A binder for this site on 5-carboxymethyl-2-hydroxymuconate isomerase, from Pseudomonadaceae, faced a problem of mixed chemistry. The surface was largely helical, with alanines and leucines lying among acids, arginines and threonines. Covering the nonpolar groups meant also displacing water from their polar neighbours, at a cost that new interactions had to repay. All structures and binding effects described here were computed, not measured.

The target sequence was: MPHIAIDYTANLAGDLQPLGLPRKLHEAALALGVFPLNGLRTFARAIDHYHVGADTCDEAFIQIQVRIAPGRPEELRQRIVDTLFATAEQALATLIDKRPVGLQLEITEFDRRLTRMAGSLPTA

The starting nanobody, numbered sequentially along its chain, was: QVQLQESGGGLVQAGGSLRLSCAASGSISSNDSFGWYRQAPGKQREFVAISARGITVSAGSVKGRFTISRDNAKNTVYLQMNSLEPEDTAVYYCNVIVGVKSYWGQGTQVTVSA

Folding the sequences together gives this model.
């Protein structure tokens, strides 16, 4: 149900993998206690074809898109955003300090009426 | 119903330290997340730190100078503020999320003089 999608420019792959960003975001989202356990999915994808900024200094970006079910109040959505963005900043601190990289996180809501789910994942 | 009471604010010189406390009463579990937020005059309230089960995080603007901690036995969360700067002057608010509901304290003033 909630999806945390991490898109990153492929020039980050070697530096990013040791930092464990998907696990850290997954754990932070679970710690908030506001998502169904079996609905949380966190994944990362390398982007092979990109241009970032002036494209002169091996610039990179990391974009985090968080899709959640509708119906949560604004203050709860802000808590989710603040927690997950701060988690990402902390996990990426050494990377951000050593090279030109942008980091962005946003939250969106999916349409419950136009979503179907099935499967055999272990349940709570 | 949840009630939050902040304490520990005050006047401090730049470079100094303060420890804020937020005592919570009411129906709160150890899994509920606490946050510290601050609002300077004329600015929007901004995120400072969050304590959730098994994790703590803080805003980049406080860069490891502020540490949130929690005493579940007392239902109390703390904010240790070190290396304070005049830009840290604000009213500091404690917040807890219980289910989908958000609860706020009344705030405690922190003033950092040059």
């Amino acid at each position: 149900m909630p999806h945390i999608a991490i898109d990153y420019t492929a020039n980050l792959a070697g530096d990013l993998q040791p930092l464990g960003l998907p696990r850290k975001l997954h754990e932070a989202a679970l710690a908030l206690g506001v998502f169904p356990l079996n609905g949380l999915r966190t994944f990362a994808r390398a982007i092979d074809h990109y241009h970032v900024g002036a494209d002169t200094c091996d610039e990179a970006f990391i974009q985090i898109q968080v899709r959640i079910a509708p119906g949560r109040p604004e203050e709860l959505r802000q808590r989710i955003v603040d927690t997950l963005f701060a988690t990402a900043e902390q996990a990426l601190a050494t990377l951000i300090d050593k090279r030109p990289v942008g980091l962005q996180l946003e939250i969106t809501e999916f349409d419950r009426r136009l979503t179907r789910m099935a499967g055999s994942l272990p349940t709570a | 119903q949840v009630q939050l009471q902040e304490s520990g604010g005050g006047l401090v010189q730049a470079g100094g330290s303060l420890r804020l406390s937020c005592a919570a009463s009411g129906s709160i579990s150890s899994n509920d997340s606490f946050g510290w937020y601050r609002q300077a005059p004329g600015k929007q309230r901004e995120f400072v730190a969050i304590s959730a089960r098994g994790i703590t995080v803080s805003a980049g603007s406080v860069k490891g100078r502020f540490t949130i901690s929690r005493d579940n036995a007392k239902n109390t969360v703390y904010l240790q503020m070190n290396s304070l700067e005049p830009e840290d002057t604000a009213v500091y608010y404690c917040n807890v999320i219980v289910g989908v509901k958000s609860y706020w304290g009344q705030g405690t003033q922190v003033t950092v003089s040059a």

Replacements always refer to the binder. Each variant was built on the incumbent, the best design so far, and compared with it.

F34Y added a hydroxyl to a CDR1 ring that only grazed target R79. With this replacement, predicted affinity stayed about where it was, and the starting design remained the incumbent. The tyrosine was just as peripheral, so its hydroxyl probably had little to offer the interface.

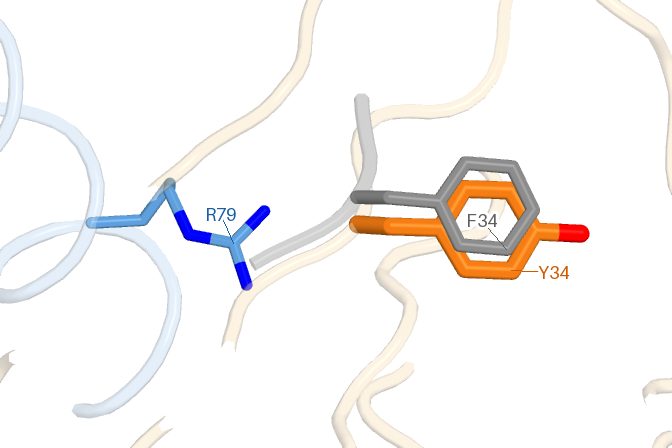
F34Y is shown near target R79, with the old side chain gray, the new one orange and target residues blue. Throughout, dashed lines are the polar contacts of just the one model drawn; the description keeps to bonds found in a majority of the models.

S33H+F34S+S58N+I97E altered all three CDRs. S33 had hydrogen-bonded to target R79, which F34 brushed, the S58 backbone had bonded to target Q90, and I97 had rested on target L76 and R79. The combination seemed to leave predicted affinity far lower. No reliable pose emerged. A carboxylate beside the target's leucine was a plausible liability, though it was not tested alone.

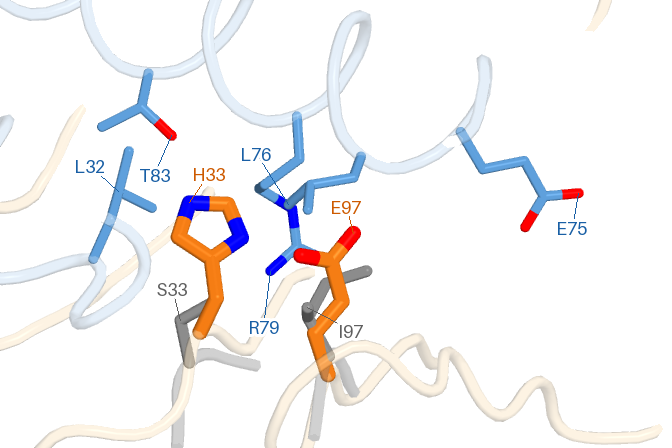
S33H and I97E, laid onto the earlier pose, are shown with target L32, E75, L76, R79 and T83.

V100E placed an acid in CDR3, where valine had lain against target P73. The modelled interaction was essentially undisturbed, and the replacement was not kept. The glutamate touched target P73 and L76 but formed no salt bridge, so it apparently did little more than the valine had.

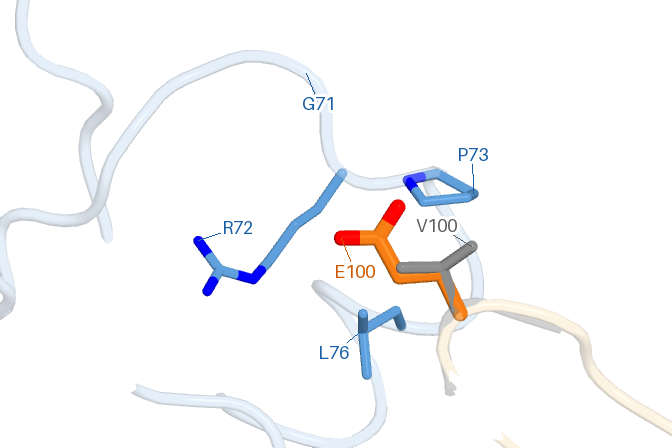
V100E is shown with target G71, R72, P73 and L76.

S33R+G35S+A52P+G99A changed the serine bonded to target R79, an alanine resting on target A31, and glycines at the fringes of target R79 and L76. Set against the incumbent, this variant was predicted to be a much weaker binder. It could not be placed with confidence. Repulsion between arginines and restriction of the backbone were both possible causes.

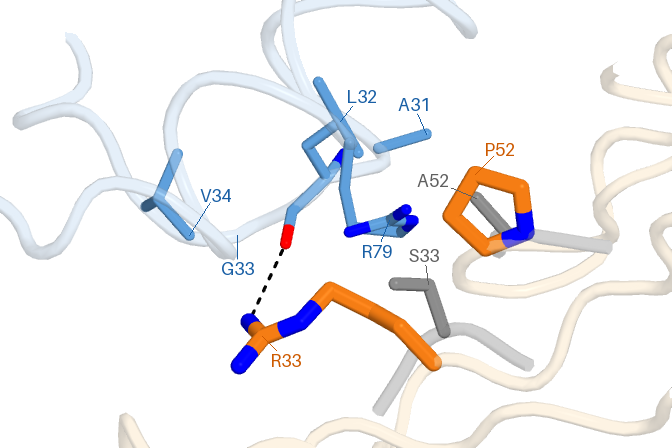
S33R and A52P are shown with target A31, L32, G33, V34 and R79.

In A52M+N95D+I97L, the outgoing CDR2 alanine had touched target A31, while in CDR3 the asparagine had hydrogen-bonded to target R79 and the isoleucine had lain on target L76 and R79. Predicted binding proved superior, and this variant became the incumbent. M52 spread over target A28, A31, L32 and T83, D95 formed a salt bridge with R79, and L97 kept its predecessor's partners. Broader nonpolar burial and charge pairing probably outweighed small losses nearby, although their shares could not be separated.

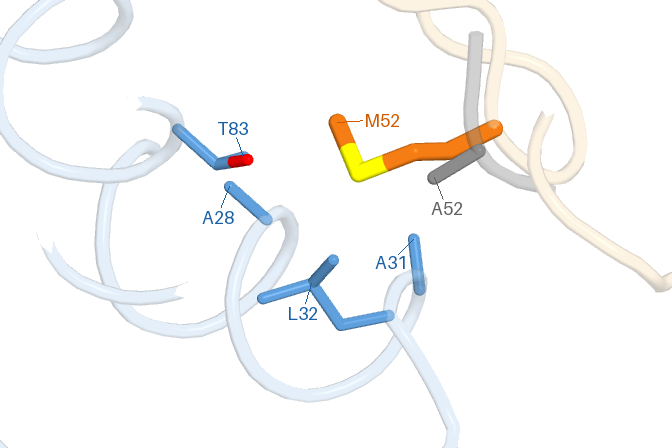
A52M is shown with target A28, A31, L32 and T83.

L97F enlarged the side chain lying on target L76 and R79. With the phenylalanine, predicted affinity fell. The ring reached the same residues, and binder S33 regained a hydrogen bond to R79, but framework W104 lost its bond to target E75. The rigid ring may have shifted its neighbours without finding new surface.

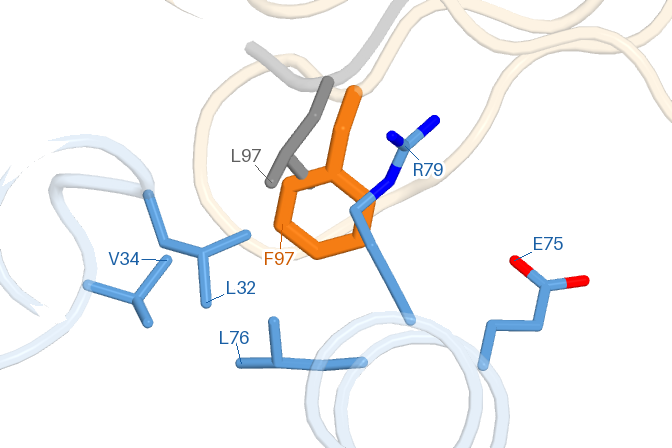
L97F is shown with target L32, V34, E75, L76 and R79.

I50D exchanged a CDR2 isoleucine, seated against target T83, for an acid. This single change appeared to leave predicted affinity far lower. The model gave no dependable pose. Despite the nearby target R79, the position probably needed hydrocarbon, and a carboxylate there would have been costly to strip of water.

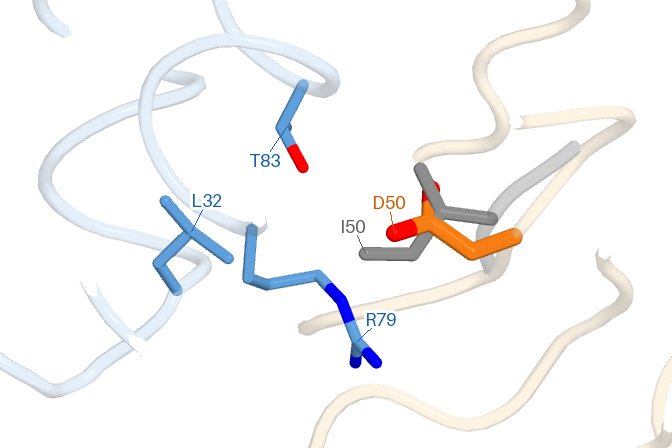
I50D, laid onto the earlier pose, is shown with target L32, R79 and T83.

T56K+V57I+D95N+S102A involved the valine on target A86 and T87, the aspartate paired with target R79, and residues that only skirted target Q90 (T56) or E75 and R79 (S102). These replacements undermined the modelled interaction. I57 kept the valine's contacts and K56 and A102 stayed marginal, while N95 offered R79 only a hydrogen bond. Loss of the ion pair was the likeliest explanation.

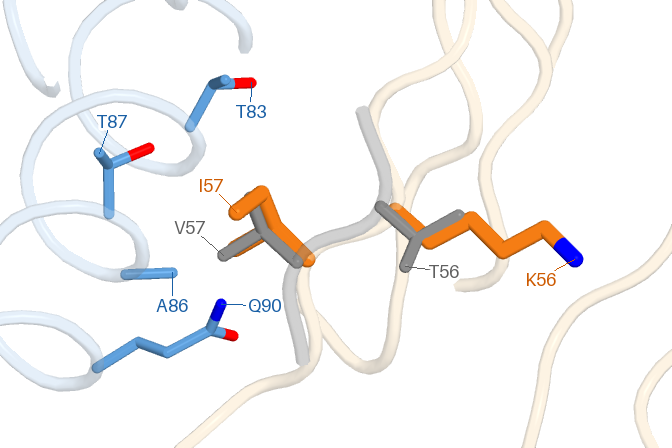
V57I and T56K are shown with target T83, A86, T87 and Q90.

V57I+D95R+S102G revisited the valine on target A86 and T87, the acid at target R79 and the lightly engaged serine. Compared with the incumbent, the variant was expected to be a far weaker binder. No convincing complex was obtained. An arginine facing R79 would have turned attraction into repulsion, which made D95R the chief suspect.

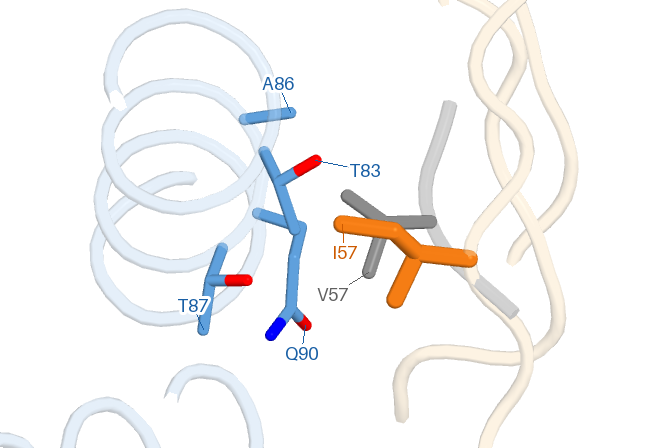
V57I is shown with target T83, A86, T87 and Q90.

V100E was tried again, in an incumbent whose valine now rested on target L76. Its computed binding was superior, and it became the new incumbent. The glutamate kept the L76 contact and formed a salt bridge with target R72, while binder S33 recovered a hydrogen bond to target R79. The same replacement had been neutral when no bridge formed, which suggested that the intervening changes had brought the acid within reach of a partner.

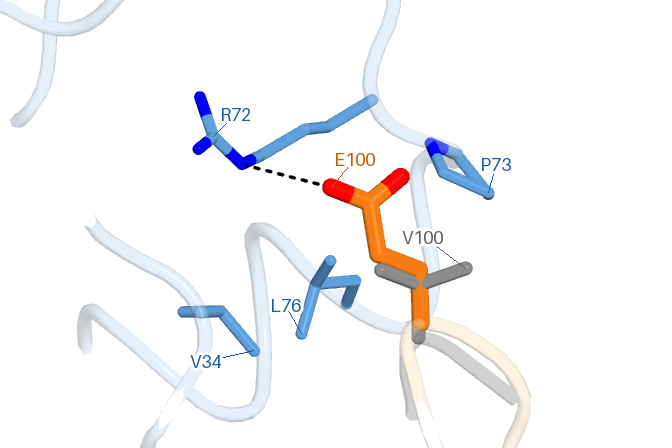
V100E is shown with target V34, R72, P73 and L76.

S33V+L97T+E100T put β-branched residues in place of the serine bonded to target R79, the leucine on target L76 and R79, and the glutamate paired with target R72. With them, predicted affinity dropped. T97 hydrogen-bonded to R79 but left L76, T100 touched L76 without a salt bridge, and V33 only brushed target A31 and L32. The new hydrogen bond apparently could not repay these losses.

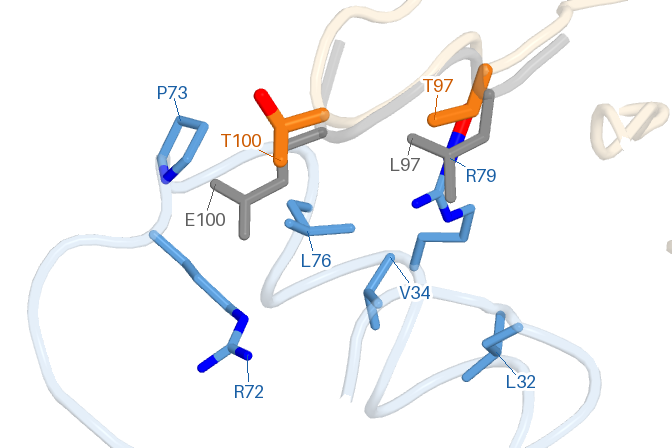
E100T and L97T are shown with target L32, V34, R72, P73, L76 and R79.

F34W+L97K+S102D changed the leucine on target L76 and R79, along with F34, at the edge of R79, and S102, at the edge of R79 and target E75. It seemed to leave expected affinity much lower. The pose was too uncertain to interpret, but a lysine near R79 and an aspartate near E75 would each have met a like charge.

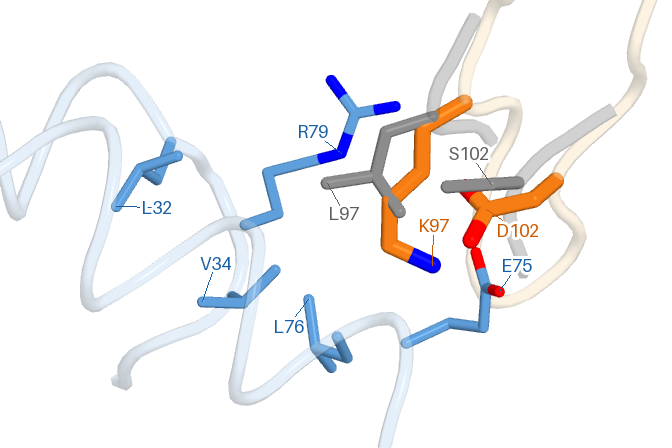
L97K and S102D are shown with target L32, V34, E75, L76 and R79.

G35Y+V57L+E100Y added bulk at a glycine bordering target R79, the valine on target A86 and T87, and the glutamate bridging to target R72. The predicted interaction was weakened. Yet contacts spread: Y35 reached target R79 and T83, L57 extended to target Q90, and Y100 covered target V34, R72, P73 and L76. The R72 salt bridge and binder S33's bonds to R79 disappeared, so the added surface may have been worth less than the pairings it displaced.

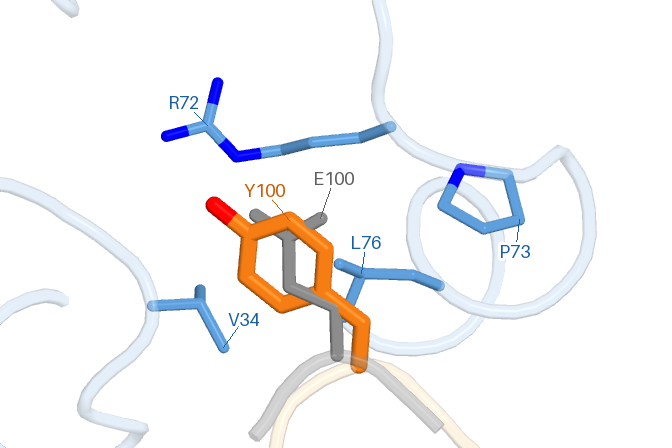
E100Y is shown with target V34, R72, P73 and L76.

F34M+V57I+S58T+S102I changed the valine on target A86 and T87 and three residues that made only glancing contact, F34 with target R79, S58 with target A86 and Q90, and S102 with target E75 and R79. This variant was predicted to be a stronger binder and took over as incumbent. I102 lay against E75 and R79, probably using their hydrocarbon stems, and the T58 backbone bonded to Q90. I57 kept the same partners, and M34 had no persistent contact. Binder Y37 engaged target D82, while S33 and L97 let go of R79. No single replacement could be credited.

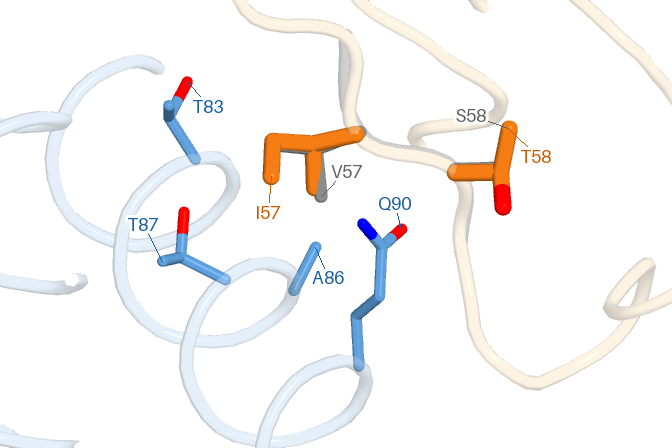
V57I and S58T are shown with target T83, A86, T87 and Q90.

I55L+A59N+I102F replaced isoleucines resting on target E27 (I55) and on target E75 and R79 (I102), plus an alanine bordering target A86 and E89. Modelled binding was markedly inferior. L55 moved to target A28 and A31, F102 added target L76, and N59 stayed marginal. The backbones of binder T56 and T58 lost their bonds to target Q90, suggesting that this stretch of CDR2 had been unseated.

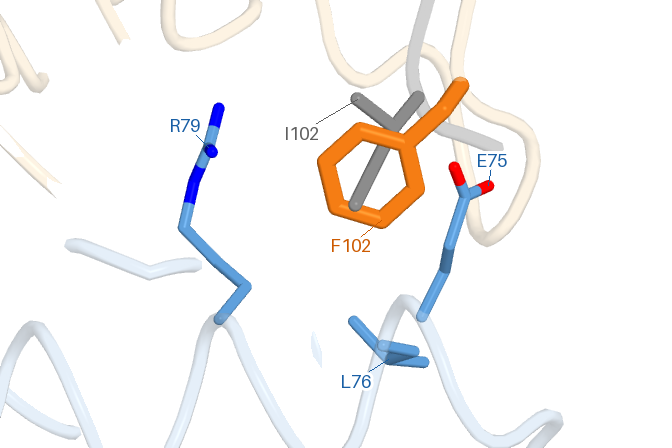
I102F is shown with target E75, L76 and R79.

M52E introduced a charge where methionine had covered target A28, A31, L32 and T83. With it, predicted affinity fell sharply. The glutamate retained only A31 and L32, and framework K63 lost its salt bridge to target D97. The largely nonpolar patch presumably offered nothing to compensate for dehydrating a carboxylate.

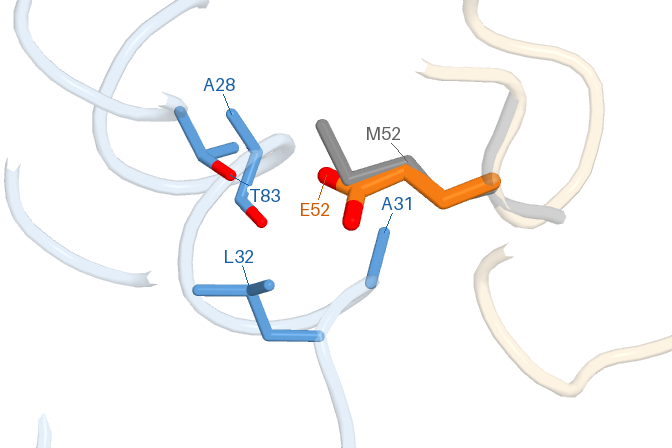
M52E is shown with target A28, A31, L32 and T83.

M52F+E100Q+I102N changed that same methionine, the acid paired with target R72 and the isoleucine on target E75 and R79. Together they appeared to leave computed affinity far lower. F52 missed target L32, Q100 lost R72, and N102 bonded to the E75 backbone but gave up R79. Any of these losses could have contributed, so the case against an aromatic at 52 remained uncertain.

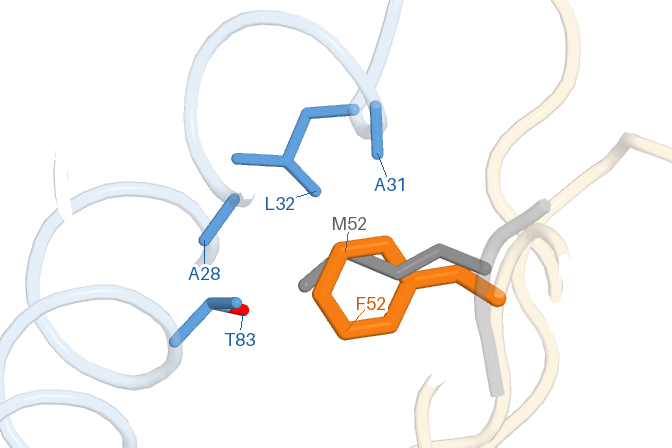
M52F is shown with target A28, A31, L32 and T83.

I57N put an amide where isoleucine had rested on target A86 and T87. The replacement undermined the predicted interaction. Asparagine kept both contacts and even hydrogen-bonded to T87, although the bridge from binder K63 to target D97 was lost. The new bond probably only replaced one to water, at the price of nonpolar burial.

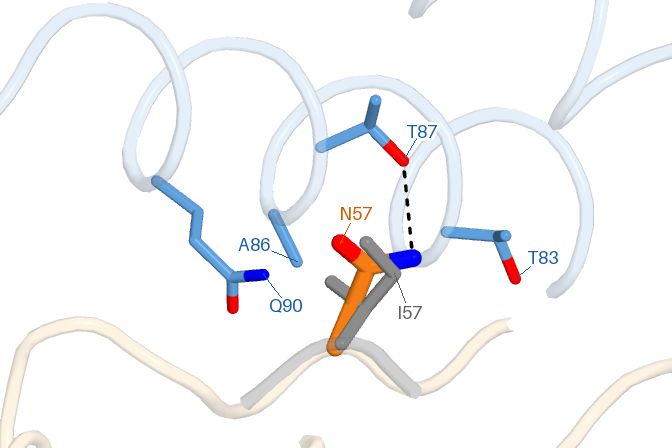
I57N is shown with target T83, A86, T87 and Q90.

D95A removed the carboxylate paired with target R79. Set against the incumbent, the variant was a weaker binder in the model. A95 held R79 only through a backbone hydrogen bond, and binder Y37 no longer lay against target D82. This isolated change supported the inference that the charge at 95 mattered.

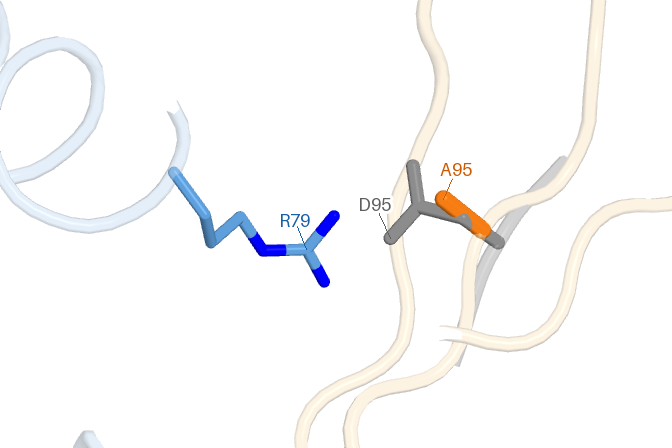
D95A is shown with target R79.

The best design overall carried F34M+A52M+V57I+S58T+N95D+I97L+V100E+S102I. It was predicted to bind far better than the starting nanobody, with a confidently modelled interface.

Its sequence was: QVQLQESGGGLVQAGGSLRLSCAASGSISSNDSMGWYRQAPGKQREFVAISMRGITITAGSVKGRFTISRDNAKNTVYLQMNSLEPEDTAVYYCDVLVGEKIYWGQGTQVTVSA

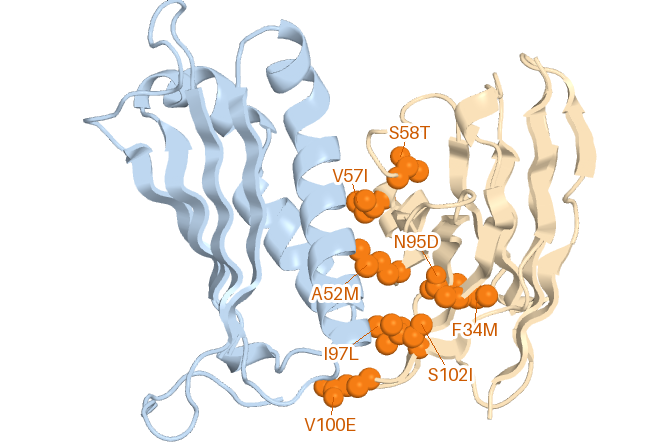
The final complex is shown with the target pale blue, the binder pale orange and the side chains that differ from the start as orange spheres.

The predictions favored a binder that met the target's arginines with acids and its nonpolar patches with aliphatic side chains. Aspartate at binder position 95 paired with target R79, and glutamate at 100 helped when it could reach target R72. Methionine at 52 suited the patch around target A31 and L32, isoleucine at 50 suited target T83, and isoleucine or valine at 57 suited target A86 and T87. Leucine at 97 covered target L76, and isoleucine at 102, though never tested alone, lay along target E75 and R79. Around these, the CDR2 backbone bonded to target Q90, and framework Y37, F47, K63 and W104 held target D82, A86, D97 and E75, respectively.

The models disfavored acids at 50 and 52, an amide at 57, an aromatic ring at 97 and removal of the charge at 95. On the weaker evidence of combined replacements, they also argued against bringing like charges near target R79 or E75. An extra hydrogen bond or a wider contact was seldom favored when it cost a salt bridge or a well-fitted nonpolar side chain.